# Fitting a helical minibinder to an HNH endonuclease

The chemical problem at this site is to cover exposed hydrophobic side chains while satisfying the charges and backbone groups scattered among them. The target is an HNH endonuclease from Enterobacterales, possibly one domain of the full protein, and the binder has 66 residues.

Target sequence: MKYFNQPLENDIDKITEIANANYSGSKLIENNLNIFIERYKEYYSCKGAALSINGMFGLNDARESIKKLYKSKGKQLSFIKELRDKNTGKCCSMCGANLSTQIDHFLPQEFFPEYSILSANLIPICKCNQKKGKFTIGDNIDEILLHPRYEKKLSKRIITAKIRNHDGAIEIYLEFNPPKKISNAKGLAFHYEKIVDSDLLITTIRERFYEMKRAPSSVVYTLADRINSPQELRNILFSHLRSFDKRHQSQNNWESIFIHALLEKRTFNWIWRKISAPDRKYDESF

Starting design: DLERELREAADEVERLARAGRDTEEASDRLIELYFAAQRIAAKNPELFAELRDAFRRAREVFQEYF

This is the structural model for those sequences.
Amino acid sequence: MKYFNQPLENDIDKITEIANANYSGSKLIENNLNIFIERYKEYYSCKGAALSINGMFGLNDARESIKKLYKSKGKQLSFIKELRDKNTGKCCSMCGANLSTQIDHFLPQEFFPEYSILSANLIPICKCNQKKGKFTIGDNIDEILLHPRYEKKLSKRIITAKIRNHDGAIEIYLEFNPPKKISNAKGLAFHYEKIVDSDLLITTIRERFYEMKRAPSSVVYTLADRINSPQELRNILFSHLRSFDKRHQSQNNWESIFIHALLEKRTFNWIWRKISAPDRKYDESF
Amino acid sequence: DLERELREAADEVERLARAGRDTEEASDRLIELYFAAQRIAAKNPELFAELRDAFRRAREVFQEYF
Repeated sequence: MKYFNQPLENDIDKITEIANANYSGSKLIENNLNIFIERYKEYYSCKGAALSINGMFGLNDARESIKKLYKSKGKQLSFIKELRDKNTGKCCSMCGANLSTQIDHFLPQEFFPEYSILSANLIPICKCNQKKGKFTIGDNIDEILLHPRYEKKLSKRIITAKIRNHDGAIEIYLEFNPPKKISNAKGLAFHYEKIVDSDLLITTIRERFYEMKRAPSSVVYTLADRINSPQELRNILFSHLRSFDKRHQSQNNWESIFIHALLEKRTFNWIWRKISAPDRKYDESF
Repeated sequence: DLERELREAADEVERLARAGRDTEEASDRLIELYFAAQRIAAKNPELFAELRDAFRRAREVFQEYF
């Protein structure tokens, strides 16, 4: 999960420029430009909340032309490619996974074609978009997905994991730990339960832990060599944790969740016993 | 009766889709009604609960045929 804090475009200027350009949909946009501007202002005012956004009338004929603009390589739409490029190698805003991310819509263009090129509606998202689907609201009024462009809490450390060894089998226990007085606790829980693929996150952490056991330097470079104290090991792991937190601008990215799990008391003490063994060879497996 | 209108709109989309007929107009009506009903119900928790099954039905039709 991630608060997506990259700058917005001047979307009103962009749609106005497109209305005056030669796209296949430019004339239809020009004829409806006041509606687009009103709908854009409404989106910003309610922070993309589907419950507060009116349906768009009179744009059915423009729907396919507007949807095509999202895929266009024209000058006024180059910001979409730039947004993809800036987010290459960064985590999914909705779930925090470091899988192949694309730029896609928070509110779907099938129901909200007027928002197809609105920068506030564009987020980096992975295959968890299949779990998100077309709806941001669940079966209850308080079951509302959090918008990555507006919800700073998505970047706070809420998802943690514990690593346990049960007779040679590595088990991963996920924990959902929001602050006690967090606003919209029900919406946050709904977002976590619907969007975050717990089985995939567990598998990711387990496989990364097995990789570290086989080849410690392949996961944390400094684990190849001698570490002189538990405090030095803690400082090394914490430095990696802060680096991933900063790279992804989130403490709920899956790389940070893994490193944070290594700092948990039992796991940390196990790593220390392995790395501090008197006869340990360079990059020896754990 | 908003619950009945929403169910009927969803059933019409499914009927046309199963018959291999054009669903564009019925789909647009269902979309409009769904979000309008959802906005009205957002101000009234009892109405939201009353419409819950009709919303689920509409979402199933959207998932199957959109």

All structures and binding effects here are computed rather than measured, and they may be mistaken.

The binder starts with its second and third helices against the target. Its I31, Y34, F35 and F62 meet an aromatic patch formed by target F111, F112 and F135, while its F48 rests on target N140 and I141. Salt bridges join binder D28 to target R63, and binder R56 and R59 to target D139.

## 1. F to W at position 48

The binder is altered by F to W at position 48, and its predicted grip on the target tightens. In the third helix, phenylalanine reaches only target N140 and I141. Tryptophan keeps these, adds L51 and I137, and hydrogen-bonds to the backbone of D139. Its larger ring, which carries an NH donor, probably suits this partly greasy, partly polar spot. This becomes the best design so far.

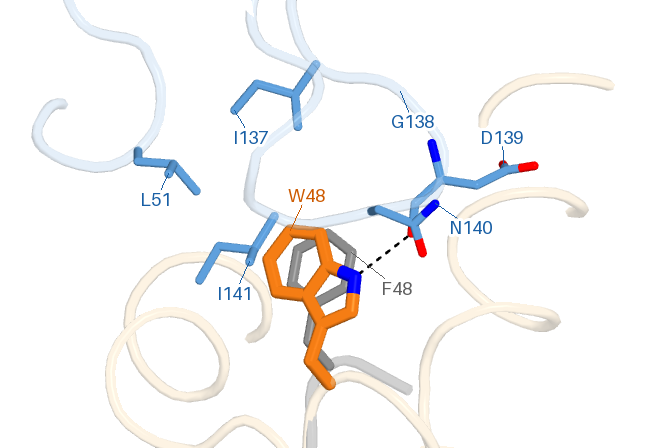
F to W at position 48 near target L51 and I137 through I141, with the old side chain gray, the new one orange and target residues blue. These views use one predicted model apiece and draw its polar contacts as dashes; a bond that most other predictions lack is treated as absent in the text.

## 2. I to M at position 31

Under I to M at position 31, predicted affinity moves downward. In the second helix, isoleucine lies against target F111, and methionine touches both F111 and M56. The added contact does not explain the loss, though a flexible chain may cost more to hold in place than a compact, branched one. I31 stays.

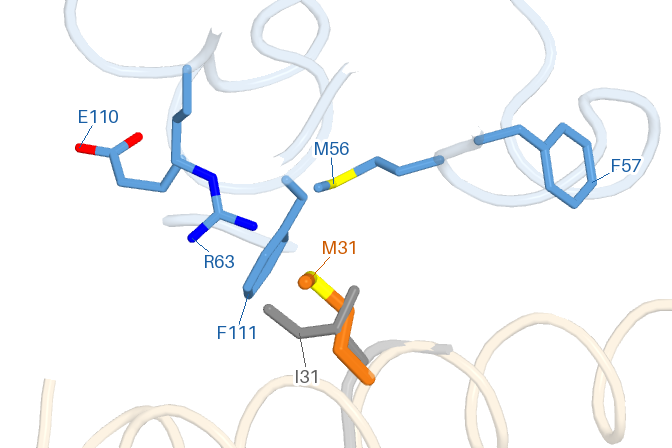
I to M at position 31, with target M56, F57 and F111.

## 3. Q to M at position 38, F to I at position 62

One would expect the design with Q to M at position 38 and F to I at position 62 to bind more weakly than the best design so far. Binder residue 38 trades target L51 for I137, while residue 62 still meets target F111 and F135. The shorter isoleucine may fit those rings less well, but either mutation could be responsible. Neither is kept.

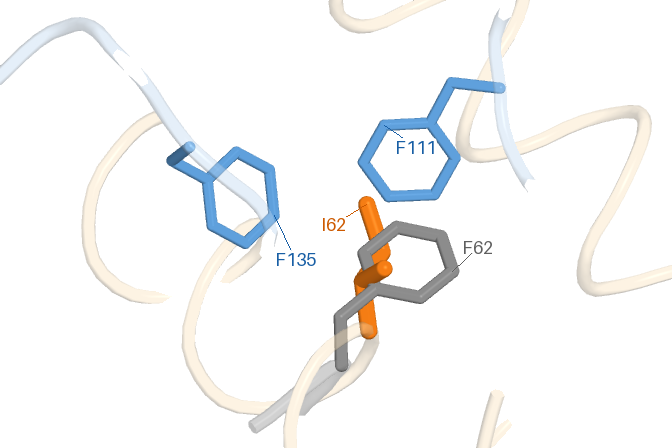
F to I at position 62, with target F111 and F135.

## 4. W to Y at position 48, A to P at position 54

Here's the takeaway for W to Y at position 48 with A to P at position 54: predicted binding deteriorates. Tyrosine hydrogen-bonds to the target backbone at G138 and N140 but lacks tryptophan's reach to L51 and I137. Binder residue 54 has no lasting target contact in either form, though proline could disturb the third helix. Both effects may contribute, and the pair is dropped.

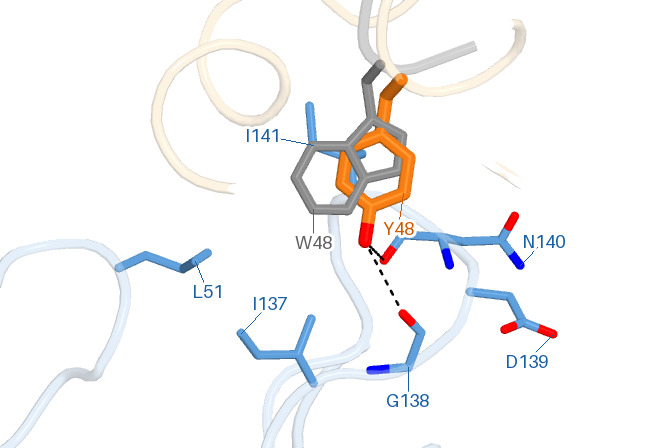
W to Y at position 48, with target L51 and I137 through I141.

## 5. R to K at position 52

The binder is altered by R to K at position 52, and its predicted grip stays about as it was. Lysine preserves the contact with target D139 and the hydrogen bond to N140, but loses arginine's bond to the D139 backbone. That bond appears dispensable. With no clear gain, R52 remains.

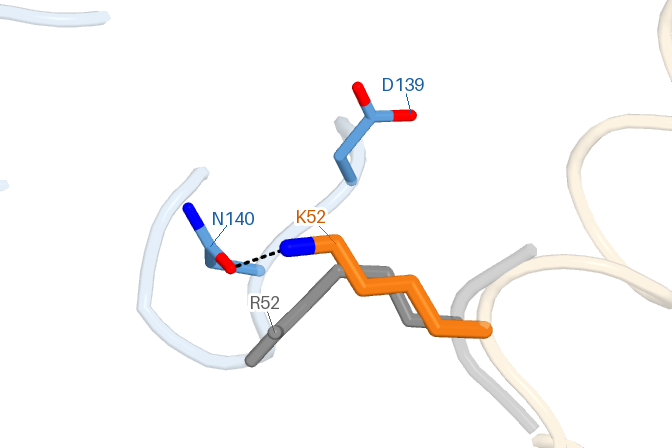
R to K at position 52, with target D139 and N140.

## 6. A to Y at position 42, W to Y at position 48

Under A to Y at position 42 and W to Y at position 48, predicted affinity falls sharply. The bulky binder Y42 touches only target L51, as alanine does, and may crowd the interface. Y48 bonds to the target's G138 backbone but again misses L51 and I137. The loss cannot be divided between the mutations, and both are discarded.

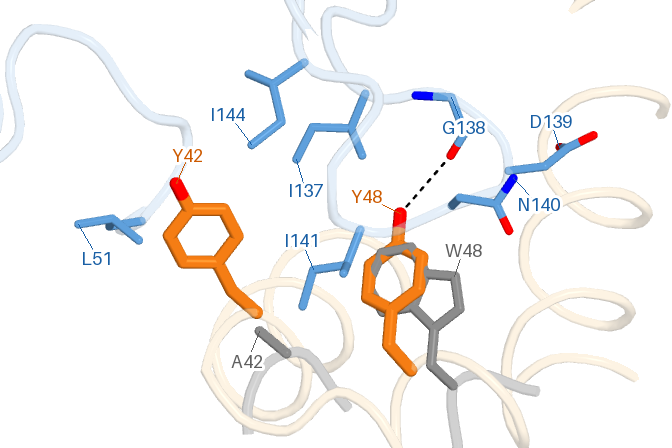
A to Y at position 42 and W to Y at position 48, with target L51, I137, G138, N140 and I141.

## 7. E to R at position 32, Q to D at position 63

One would expect the design with E to R at position 32 and Q to D at position 63 to bind more tightly than the best design so far. Binder E32 rests on target F57, whereas arginine only grazes F57, G58 and N60. Binder D63 brushes target F135, where glutamine has no lasting contact. Such faint contacts do not explain the gain, although the rearranged charges might matter. Both mutations are carried forward.

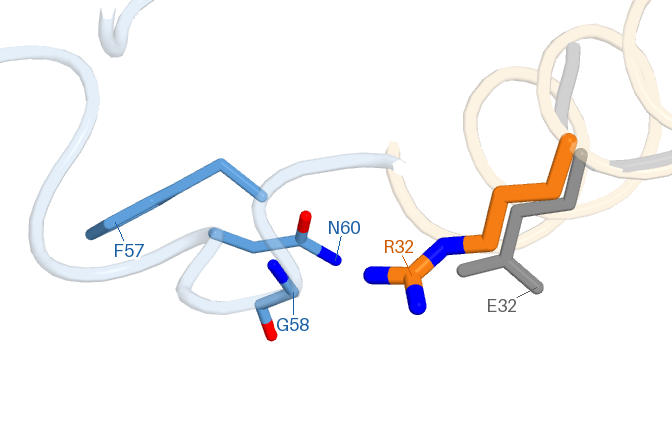
E to R at position 32, with target F57, G58 and N60.

## 8. D to R at position 28, R to Q at position 39

The takeaway for D to R at position 28 with R to Q at position 39 is that predicted binding deteriorates greatly. Binder R28 touches target N60, but the salt bridge to target R63 is gone, and a positive charge now sits near that arginine. Binder Q39 keeps the hydrogen bond to the target's I53 backbone while losing contact with N54. Charge reversal is a plausible cause, though it is not tested alone. Neither mutation is kept.

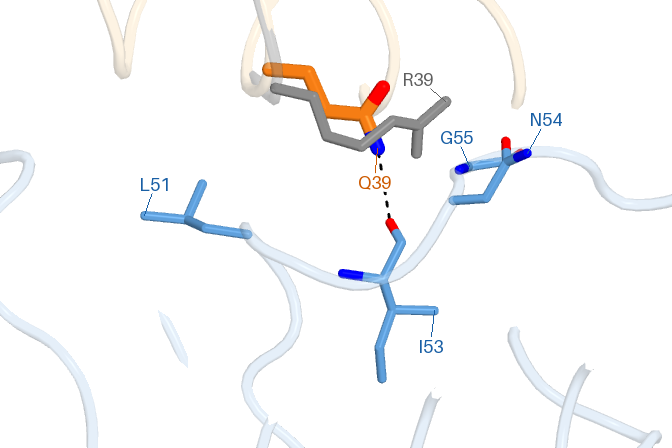
R to Q at position 39, with target L51, I53 and N54.

## 9. D to E at position 28, R to Y at position 52

The binder is altered by D to E at position 28 and R to Y at position 52, and its predicted grip loosens greatly. Binder E28 still pairs with target R63. Y52 lies against target D139 without arginine's hydrogen bonds to D139 and N140. Nearby, binder R59 exchanges its D139 salt bridge for bonds to the target's I137 and G138 backbone. The ring may disrupt its neighbors, or the longer acid may fit poorly. Both are dropped.

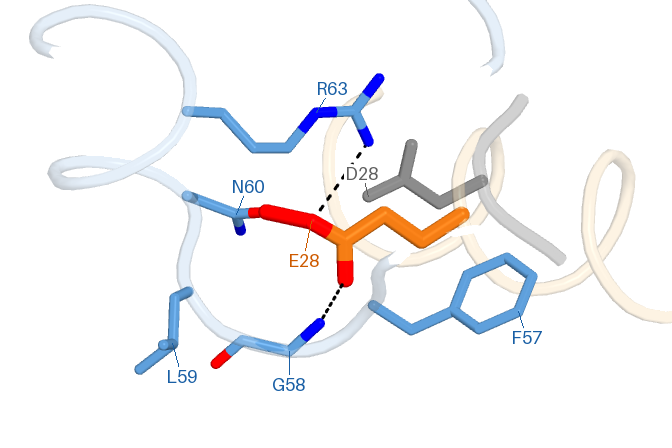
D to E at position 28, with target F57, N60 and R63.

## 10. F to M at position 62, F to V at position 66

Under F to M at position 62 and F to V at position 66, predicted affinity moves upward. Methionine retains phenylalanine's contacts with target F111 and F135. At the binder's tail, F66 only skims target K134, whereas V66 settles against F111. A pliable chain and a smaller neighbor may together fit the aromatic patch better. Elsewhere, binder A42 gains target I141, and W48 loses L51. Both mutations join the best design so far.

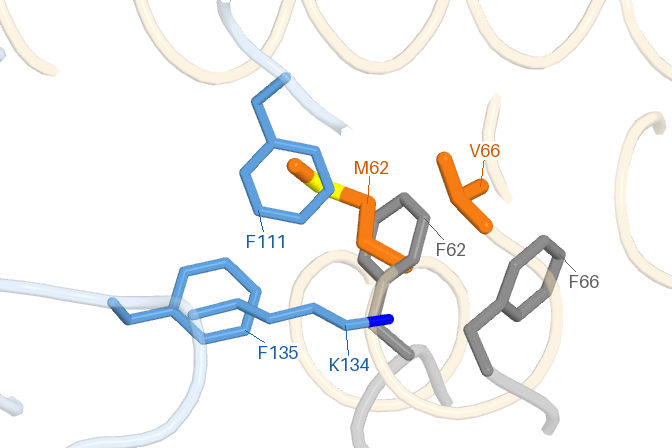
F to M at position 62 and F to V at position 66, with target F111, K134 and F135.

## 11. R to M at position 7, E to A at position 25

One would expect the design with R to M at position 7 and E to A at position 25 to bind about as tightly as the best design so far. Binder residue 7, in the first helix, has no lasting target contact either way. Alanine at 25 gives up only a glancing touch on target N60, so little seems at stake. The pair is not kept.

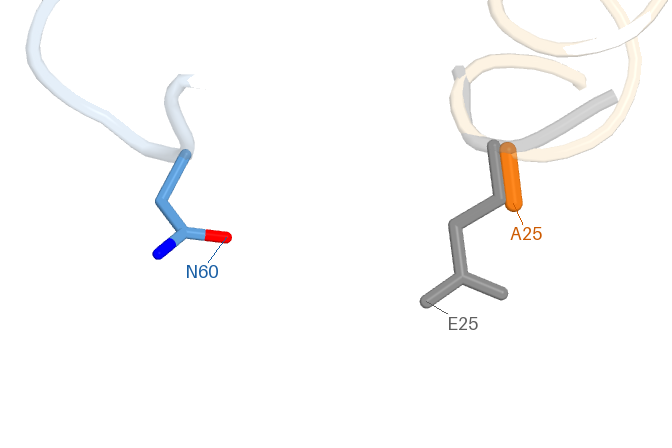
E to A at position 25, with target N60.

## 12. R to M at position 7, E to D at position 46

Here's the takeaway for R to M at position 7 with E to D at position 46: predicted binding holds roughly steady. Neither binder position engages the target before or after, which probably explains the indifference. The best design so far is unchanged.

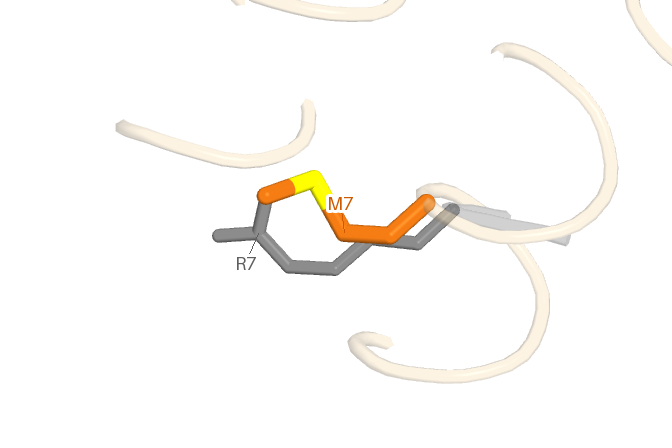
R to M at position 7, with no target residue near enough to draw.

## 13. E to D at position 25, R to M at position 32

The binder is altered by E to D at position 25 and R to M at position 32, and its predicted grip is much as before. D25 loses the faint contact with target N60. Binder R32, which by now rests on target F57, gives way to a methionine that just grazes target M56. A positive charge at 32 therefore seems inessential. Neither mutation is adopted.

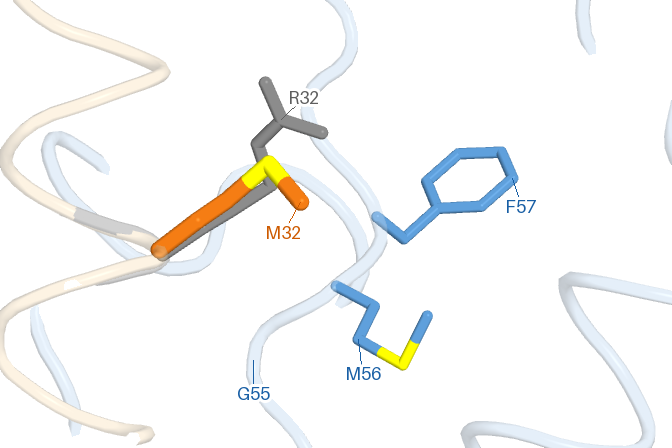
R to M at position 32, with target G55, M56 and F57.

## 14. E to Y at position 25, R to L at position 52

Under E to Y at position 25 and R to L at position 52, predicted affinity hardly moves. Binder Y25 makes fuller contact with target N60, while L52 lies against target D139 without arginine's hydrogen bonds. Unless these effects cancel, losing those bonds is unlikely by itself to explain design 9. The pair is set aside.

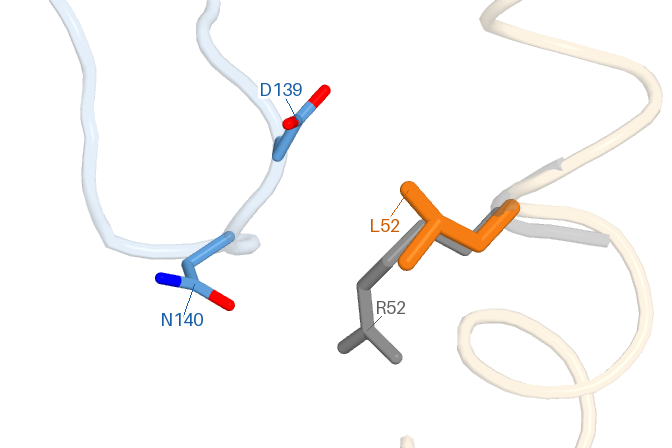
R to L at position 52, with target D139 and N140.

## What this target wants

The best overall is design 10, which carries R32, W48, M62, D63 and V66. It is predicted to bind far better than the start, with a confidently modelled interface.

Final design: DLERELREAADEVERLARAGRDTEEASDRLIRLYFAAQRIAAKNPELWAELRDAFRRAREVMDEYV

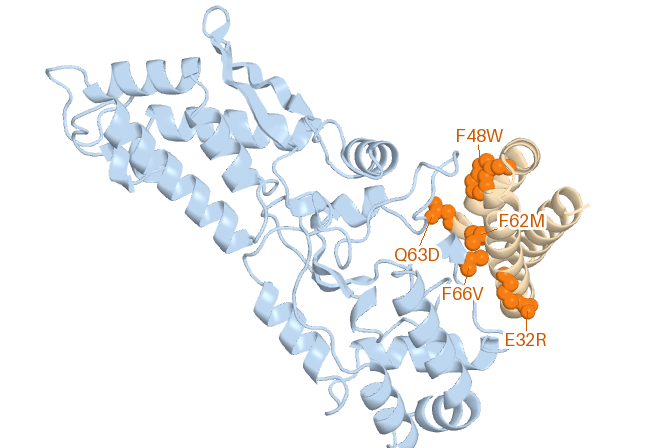
The final complex, with the target pale blue, the binder pale orange and side chains that differ from the start as orange spheres.

The predictions favor tryptophan at binder position 48, where it covers target I137, N140 and I141 and bonds to the D139 backbone. This is the only gain traced to a single mutation. Against the target's aromatic patch, they favor isoleucine over methionine at 31, and M62 together with V66. Binder Y34 and F35 also cover this patch but are never varied.

Among the binder's polar residues, the favored arrangement keeps D28 opposite target R63, R39 beside target I53 and N54, and the unvaried R56 and R59 at target D139. R32 and D63 help as a pair for unclear reasons, while positions 7, 25 and 46 appear tolerant, and 52 accepts lysine and perhaps leucine.

The predictions argue against arginine or glutamate at 28, methionine at 38, glutamine at 39, tyrosine at 42, 48 or 52, proline at 54 and isoleucine at 62. Each appears only alongside another mutation, so these warnings apply most firmly to the combinations tried.